Student: How can a small helical protein hold a surface that mixes exposed backbone, aromatic rings and charged groups? The target is an L,D-transpeptidase from Lactobacillaceae.

Target sequence: MTNQHEYFYKDGKLVLDSAVVTGKPGQDTPKGVDFVWNKTQNKTLTGKNDDGSNYASKASYWMPIDYTGVGLHDASWQPKFGGDWYKKHGSHGCVNNPVSFMAKLYAAVPLGTPVIVF

Starting binder: SEIEKFEELIKEMQNALADNEDEDEEELKKKFKEIKEKFKDVIGDDEDGFDEVVKSLKKKFALIIV

Tutor: It has to cover greasy patches while giving buried polar groups partners. Here the binder's helices lie against the target's Phe35, Trp37 and Phe118, while its terminal strand pairs with target backbone around Tyr7 and Ile116. All structures and binding effects we discuss are computed by a prediction model, not measured in a laboratory.

Student: Each candidate is compared with the working design, the best so far. What does V54M do in helix 3?

Tutor: It is predicted to bind worse. Valine rests on the target's Phe118. Methionine also reaches Ile116, but the binder's Ile64 loses that residue, suggesting that the longer chain crowds its neighbours.

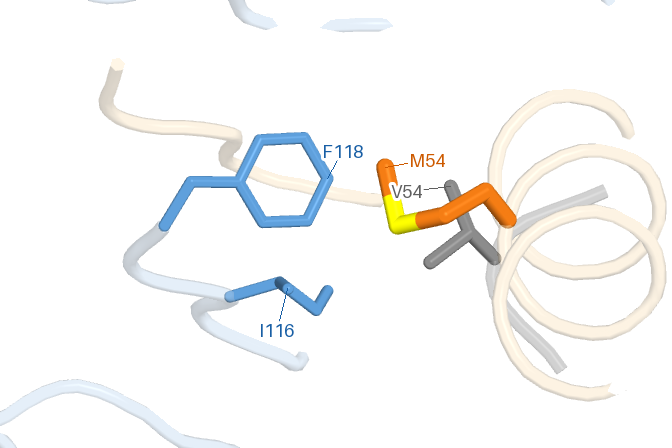
V54M beside the target's Ile116 and Phe118, with the old side chain gray, the new one orange and target residues blue. Dashes in these pictures mark polar contacts in a single prediction; only those that persist from model to model count as bonds in the text.

Student: And K58Y, in the same helix?

Tutor: Predicted affinity decreases. Lysine lies against the target's Tyr9 and makes a backbone hydrogen bond with Gly12. Tyrosine only grazes Tyr9, and the Gly12 bonding shifts to neighbouring binder residues. A rigid ring may fit less easily than a flexible chain.

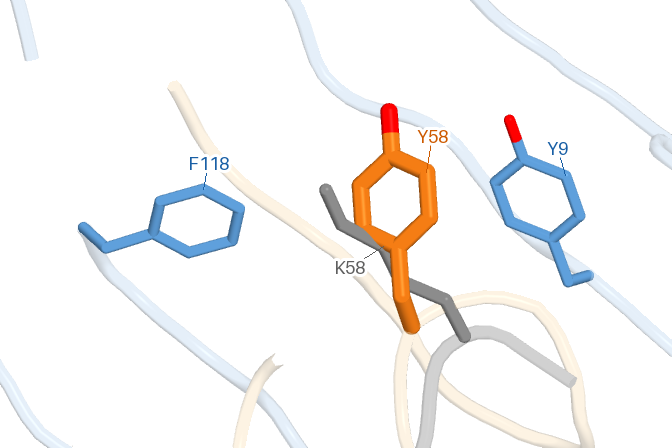
K58Y near the target's Tyr9 and Phe118, with the old binder laid onto the new pose.

Student: What about F39V in helix 2 with I64Y in the strand?

Tutor: Predicted affinity is about the same, so the working design stays. Valine keeps the target's Phe35 and adds Val33. Tyrosine preserves isoleucine's backbone bond to the target's Tyr7 and its contacts with Tyr9, Ile116 and Phe118.

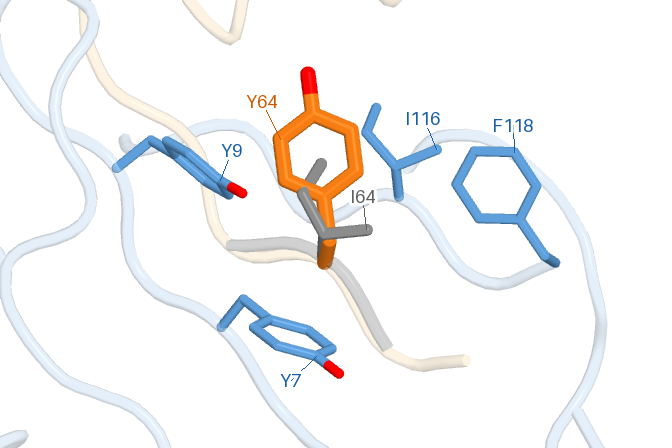
I64Y among the target's Tyr7, Tyr9, Ile116 and Phe118.

Student: Suppose we combine F6M in helix 1 with V54A.

Tutor: There is no clear predicted change. Methionine gives up phenylalanine's contact with the target's Val33, while alanine still meets Phe118. Position 54 seems to accept a smaller residue more readily than a longer one.

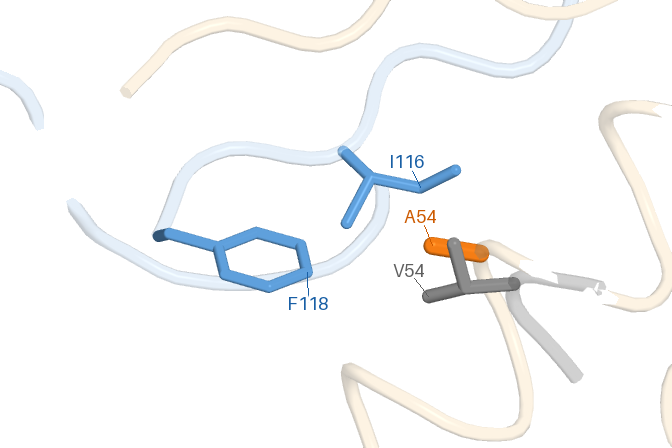
V54A next to the target's Ile116 and Phe118.

Student: How do F61R and V66Q fare, at opposite ends of the strand?

Tutor: They give a predicted gain, and this becomes the working design. Arginine retains the target's Phe8 and Pro110, though its charge sits near Lys10. Glutamine keeps the backbone bonds to the target's Gln4 and His5 but drops the Tyr7 contact. Polar groups may suit the strand's ends, but neither substitution can be credited separately.

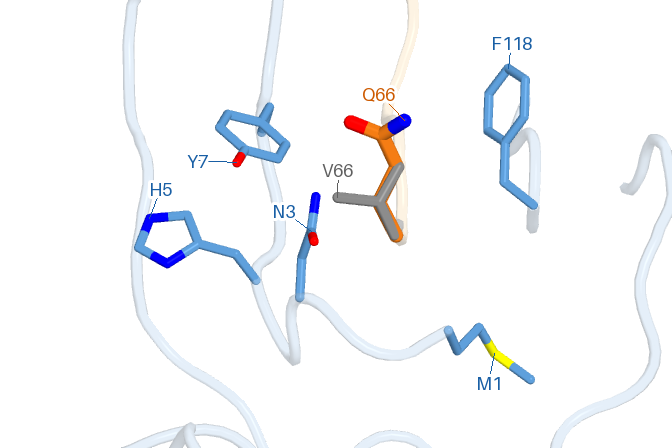
V66Q with the target's Met1, Asn3, His5, Tyr7 and Phe118.

Student: What happens with A62P, within the strand?

Tutor: The predicted loss is large, and the model finds no reliable placement for the binder. Alanine makes a backbone hydrogen bond with the target's Tyr9. Proline has no amide hydrogen and restricts backbone shape, so it probably disrupts the pairing.

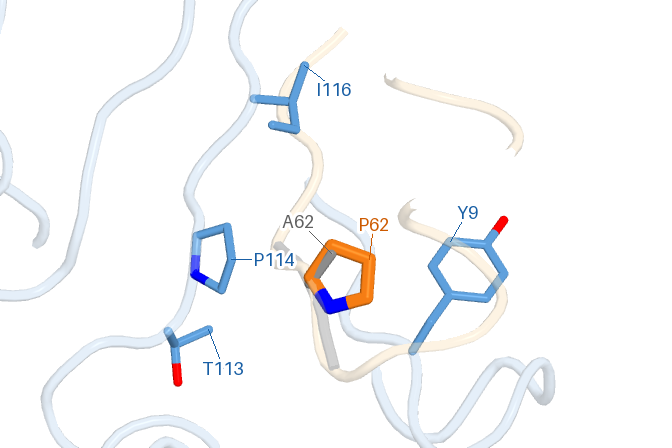
A62P near the target's Tyr9, Thr113, Pro114 and Ile116.

Student: And I10R with M13F in helix 1?

Tutor: This candidate is predicted to bind worse. Arginine, like isoleucine, only brushes the target's Phe35. Phenylalanine keeps methionine's Phe35 contact and adds the target's Trp37 and Gly112. The contacts don't explain the loss, though a charge beside this greasy patch could be costly.

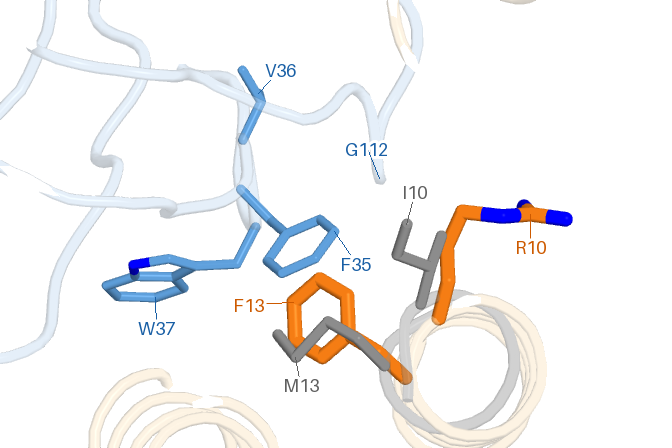
M13F and I10R by the target's Phe35, Val36, Trp37 and Gly112.

Student: Does L63I matter, in the middle of the strand?

Tutor: Predicted affinity hardly moves. Isoleucine branches closer to the backbone, giving up the target's Phe8 and Leu105 while gaining Thr113. The backbone bonds to Pro114 and Ile116 persist, which may matter more.

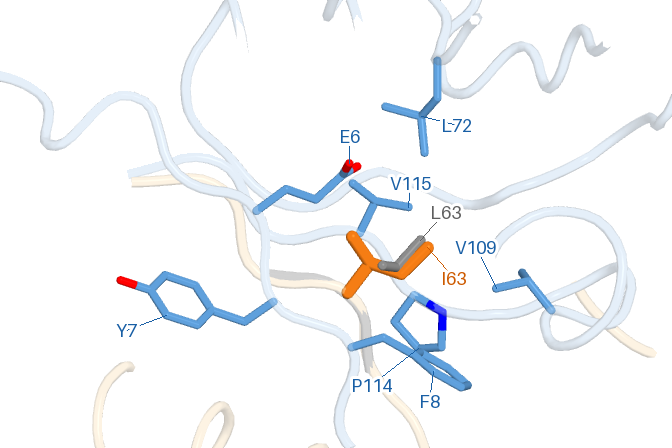
L63I amid the target's Glu6, Phe8, Val109, Pro114 and Val115.

Student: K33E reverses a charge in helix 2. What follows?

Tutor: It is predicted to bind about as well. Lysine leans on the target's Tyr67, whereas glutamate has no consistent partner, so that contact appears dispensable.

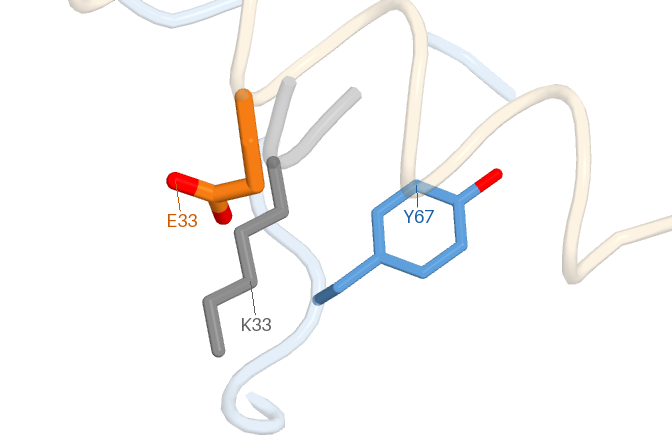
K33E beside the target's Tyr67.

Student: What about K58F together with I64L?

Tutor: Predicted affinity is far lower, with no dependable binding arrangement. Lysine and isoleucine both meet the target's Tyr9 in the working design. Another ring at position 58 is suspect, but leucine could also disturb the strand.

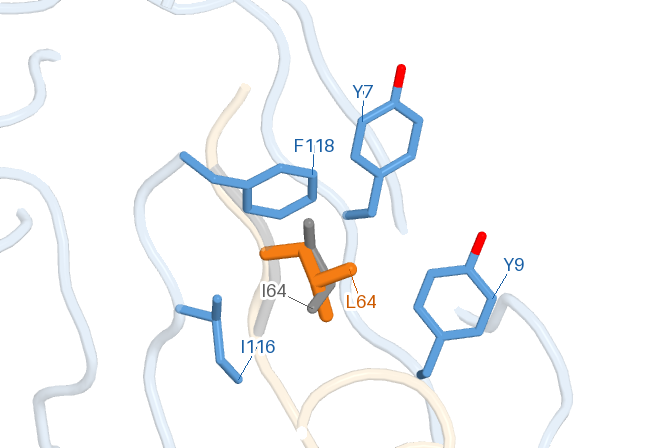
I64L with the target's Tyr7, Tyr9, Ile116 and Phe118.

Student: And R61Q, at the start of the strand?

Tutor: Predicted affinity is essentially unchanged. Glutamine keeps the target's Phe8 and Pro110, removes the like charge near Lys10 and hydrogen-bonds to Thr113. Arginine's charge therefore seems unnecessary.

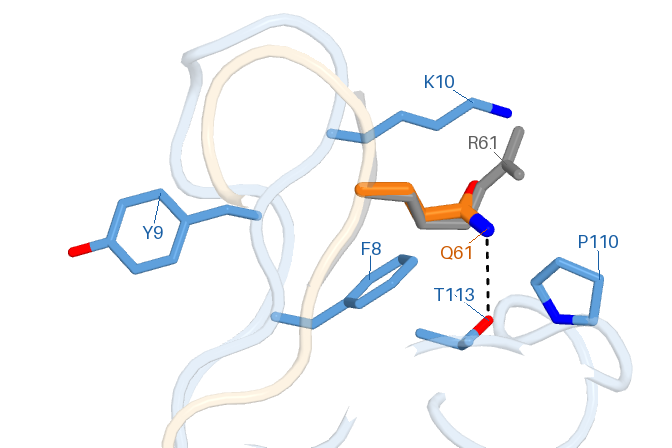
R61Q near the target's Phe8, Lys10, Pro110 and Thr113.

Student: How does Q14M do in helix 1?

Tutor: It brings a predicted loss. Glutamine hydrogen-bonds to the backbone of the target's Gly112. Methionine adds contact with Phe35 and Leu111 but cannot replace that bond, plausibly leaving a backbone group without a partner.

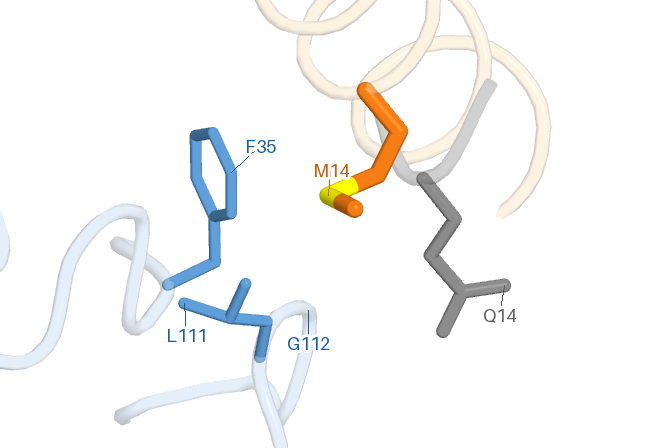
Q14M against the target's Phe35, Leu111 and Gly112.

Student: What if the strand takes both R61E and L63E?

Tutor: Predicted affinity stays about level. Glu61 forms a salt bridge with the target's Lys10. Glu63 keeps its backbone bonds, but loses much of leucine's hydrophobic contact and approaches the target's like-charged Glu6. The effects may cancel.

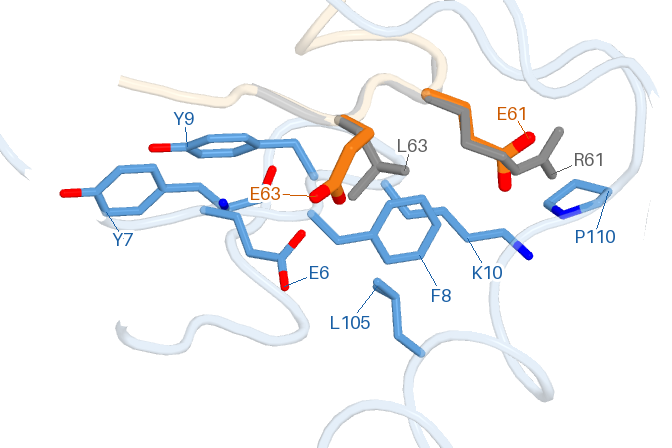
L63E and R61E near the target's Glu6, Phe8, Lys10, Leu105 and Pro110.

Student: And K33L in helix 2 with I65V in the strand?

Tutor: There is no real predicted difference. Leucine lets go of the target's Tyr67. Valine trades the target's Val115 for Glu6 and Val95, keeping Val117 and the backbone bonds to Ile116 and Phe118. Either branched residue seems to suit the strand.

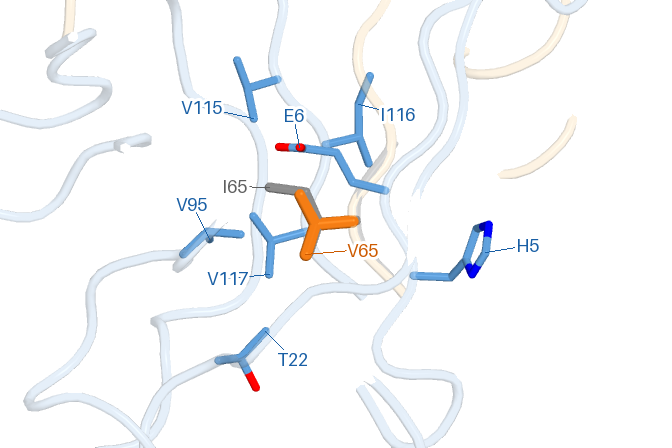
I65V among the target's Glu6, Val95, Val115, Ile116 and Val117.

Student: What does K29V do in helix 2?

Tutor: It is predicted to bind much as before. Lysine stretches along the target's Trp37 and Tyr67, while the shorter valine only skims Tyr67. Those contacts apparently contribute little.

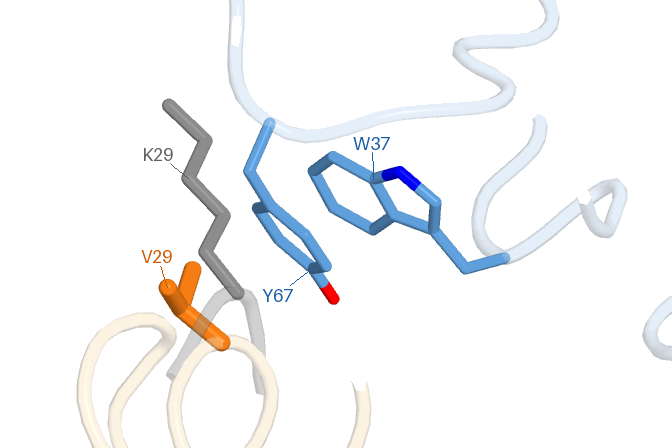
K29V near the target's Trp37 and Tyr67.

Student: How about L63I paired with I64P?

Tutor: Predicted affinity decreases sharply, and the binder's placement becomes uncertain. L63I alone is neutral, which points to proline. It probably breaks the strand pairing where Ile64 bonds to the backbone of the target's Tyr7.

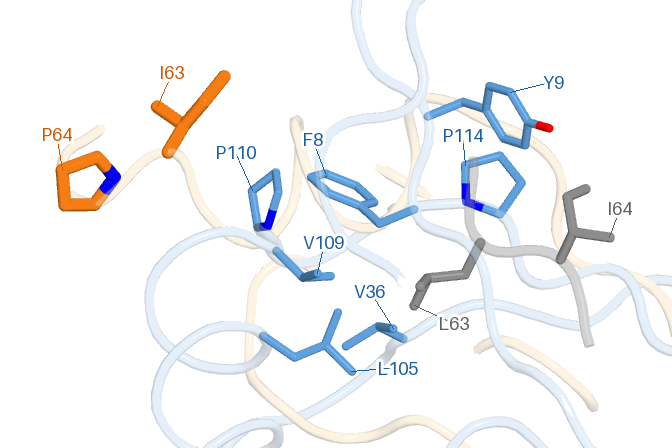
L63I and I64P laid onto the earlier design's pose, near the target's Phe8, Tyr9, Val109 and Pro114.

Student: And K33Q combined with K58Y?

Tutor: This is predicted to bind far worse, with no trustworthy pose to inspect. The lysines normally meet the target's Tyr67 and Tyr9, respectively. Other replacements at 33 look tolerated and K58Y alone is unfavorable, so I suspect tyrosine, though that doesn't explain the size of the drop.

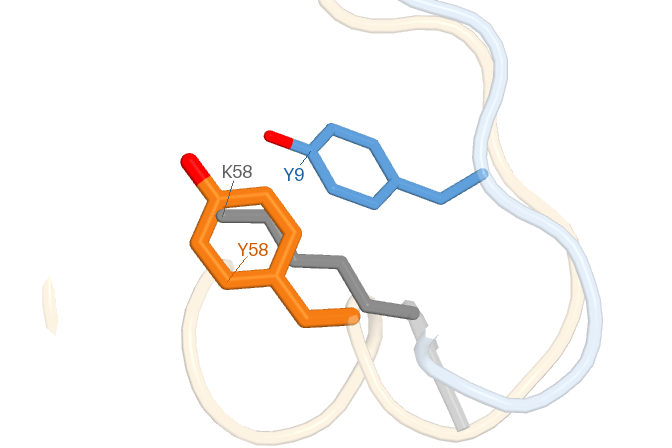
K58Y beside the target's Tyr9.

Student: What comes of F32H in helix 2?

Tutor: Predicted affinity increases greatly, making this the working design. In the preceding design, phenylalanine rests only against the target's Trp37. Histidine hydrogen-bonds to Asp34, Trp37 and the backbone of Val33, and nestles against Phe35, Asp66 and Tyr67. Its flat ring carries nitrogens that can donate or accept hydrogen bonds, which likely suits this mixed aromatic and polar pocket.

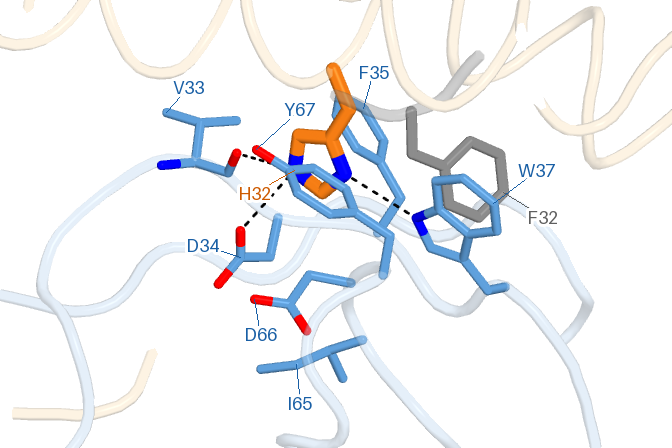
F32H among the target's Val33, Asp34, Phe35, Trp37, Asp66 and Tyr67.

Student: And A18E in helix 1?

Tutor: Predicted affinity is higher, so it is carried forward. Alanine and glutamate both make only glancing contact with the target's Leu111 and Gly112. Elsewhere the binder's Arg61 settles against the target's Thr113, but the contacts don't clearly explain the gain.

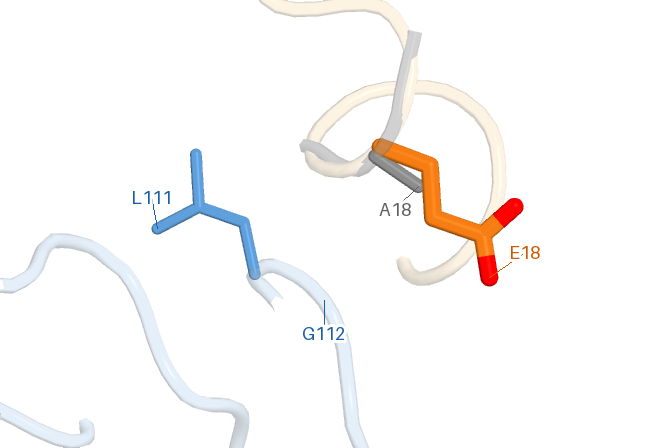
A18E near the target's Leu111 and Gly112.

Student: Which design comes out best overall?

Tutor: The one carrying A18E, F32H, F61R and V66Q. It is predicted to bind far better than the start, with a confidently modelled interface.

Final binder: SEIEKFEELIKEMQNALEDNEDEDEEELKKKHKEIKEKFKDVIGDDEDGFDEVVKSLKKKRALIIQ

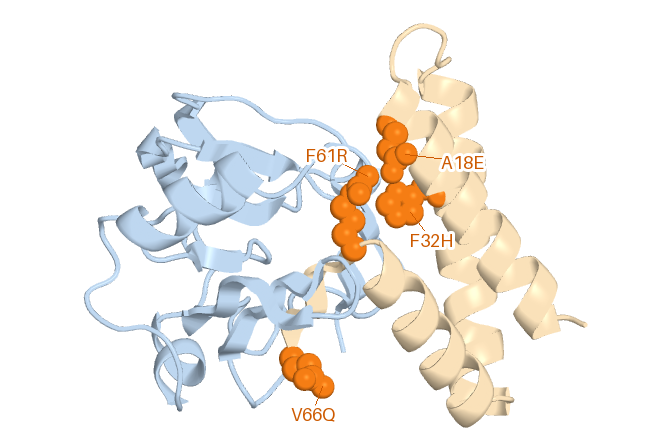
The final complex, with the target pale blue, the binder pale orange and side chains that differ from the start as orange spheres.

Student: So what does this target want from a binder?

Tutor: The predictions favor an unbroken strand at binder positions 62 to 66, pairing with the target's backbone on both sides. Branched hydrophobic residues suit 63 to 65, with some latitude, while 61 and 66 accept polar ones.

In the helices, they favor histidine at 32, where a ring can also form hydrogen bonds, with Lys36 nearby pairing with the target's Asp34 and Asp66. The binder's Ile10, Met13, Leu17 and Leu28 cover the target's patch around Phe35 and Trp37, while its Phe50 and a compact residue at 54 cover Phe118. Glutamine is preferred to methionine at 14, although its hydrogen bond is absent from the final model, and glutamate to alanine at 18. Positions 29 and 33 look permissive.

The predictions disfavor proline within the strand, aromatic rings in place of Lys58, methionine at 54, and arginine at 10 combined with phenylalanine at 13.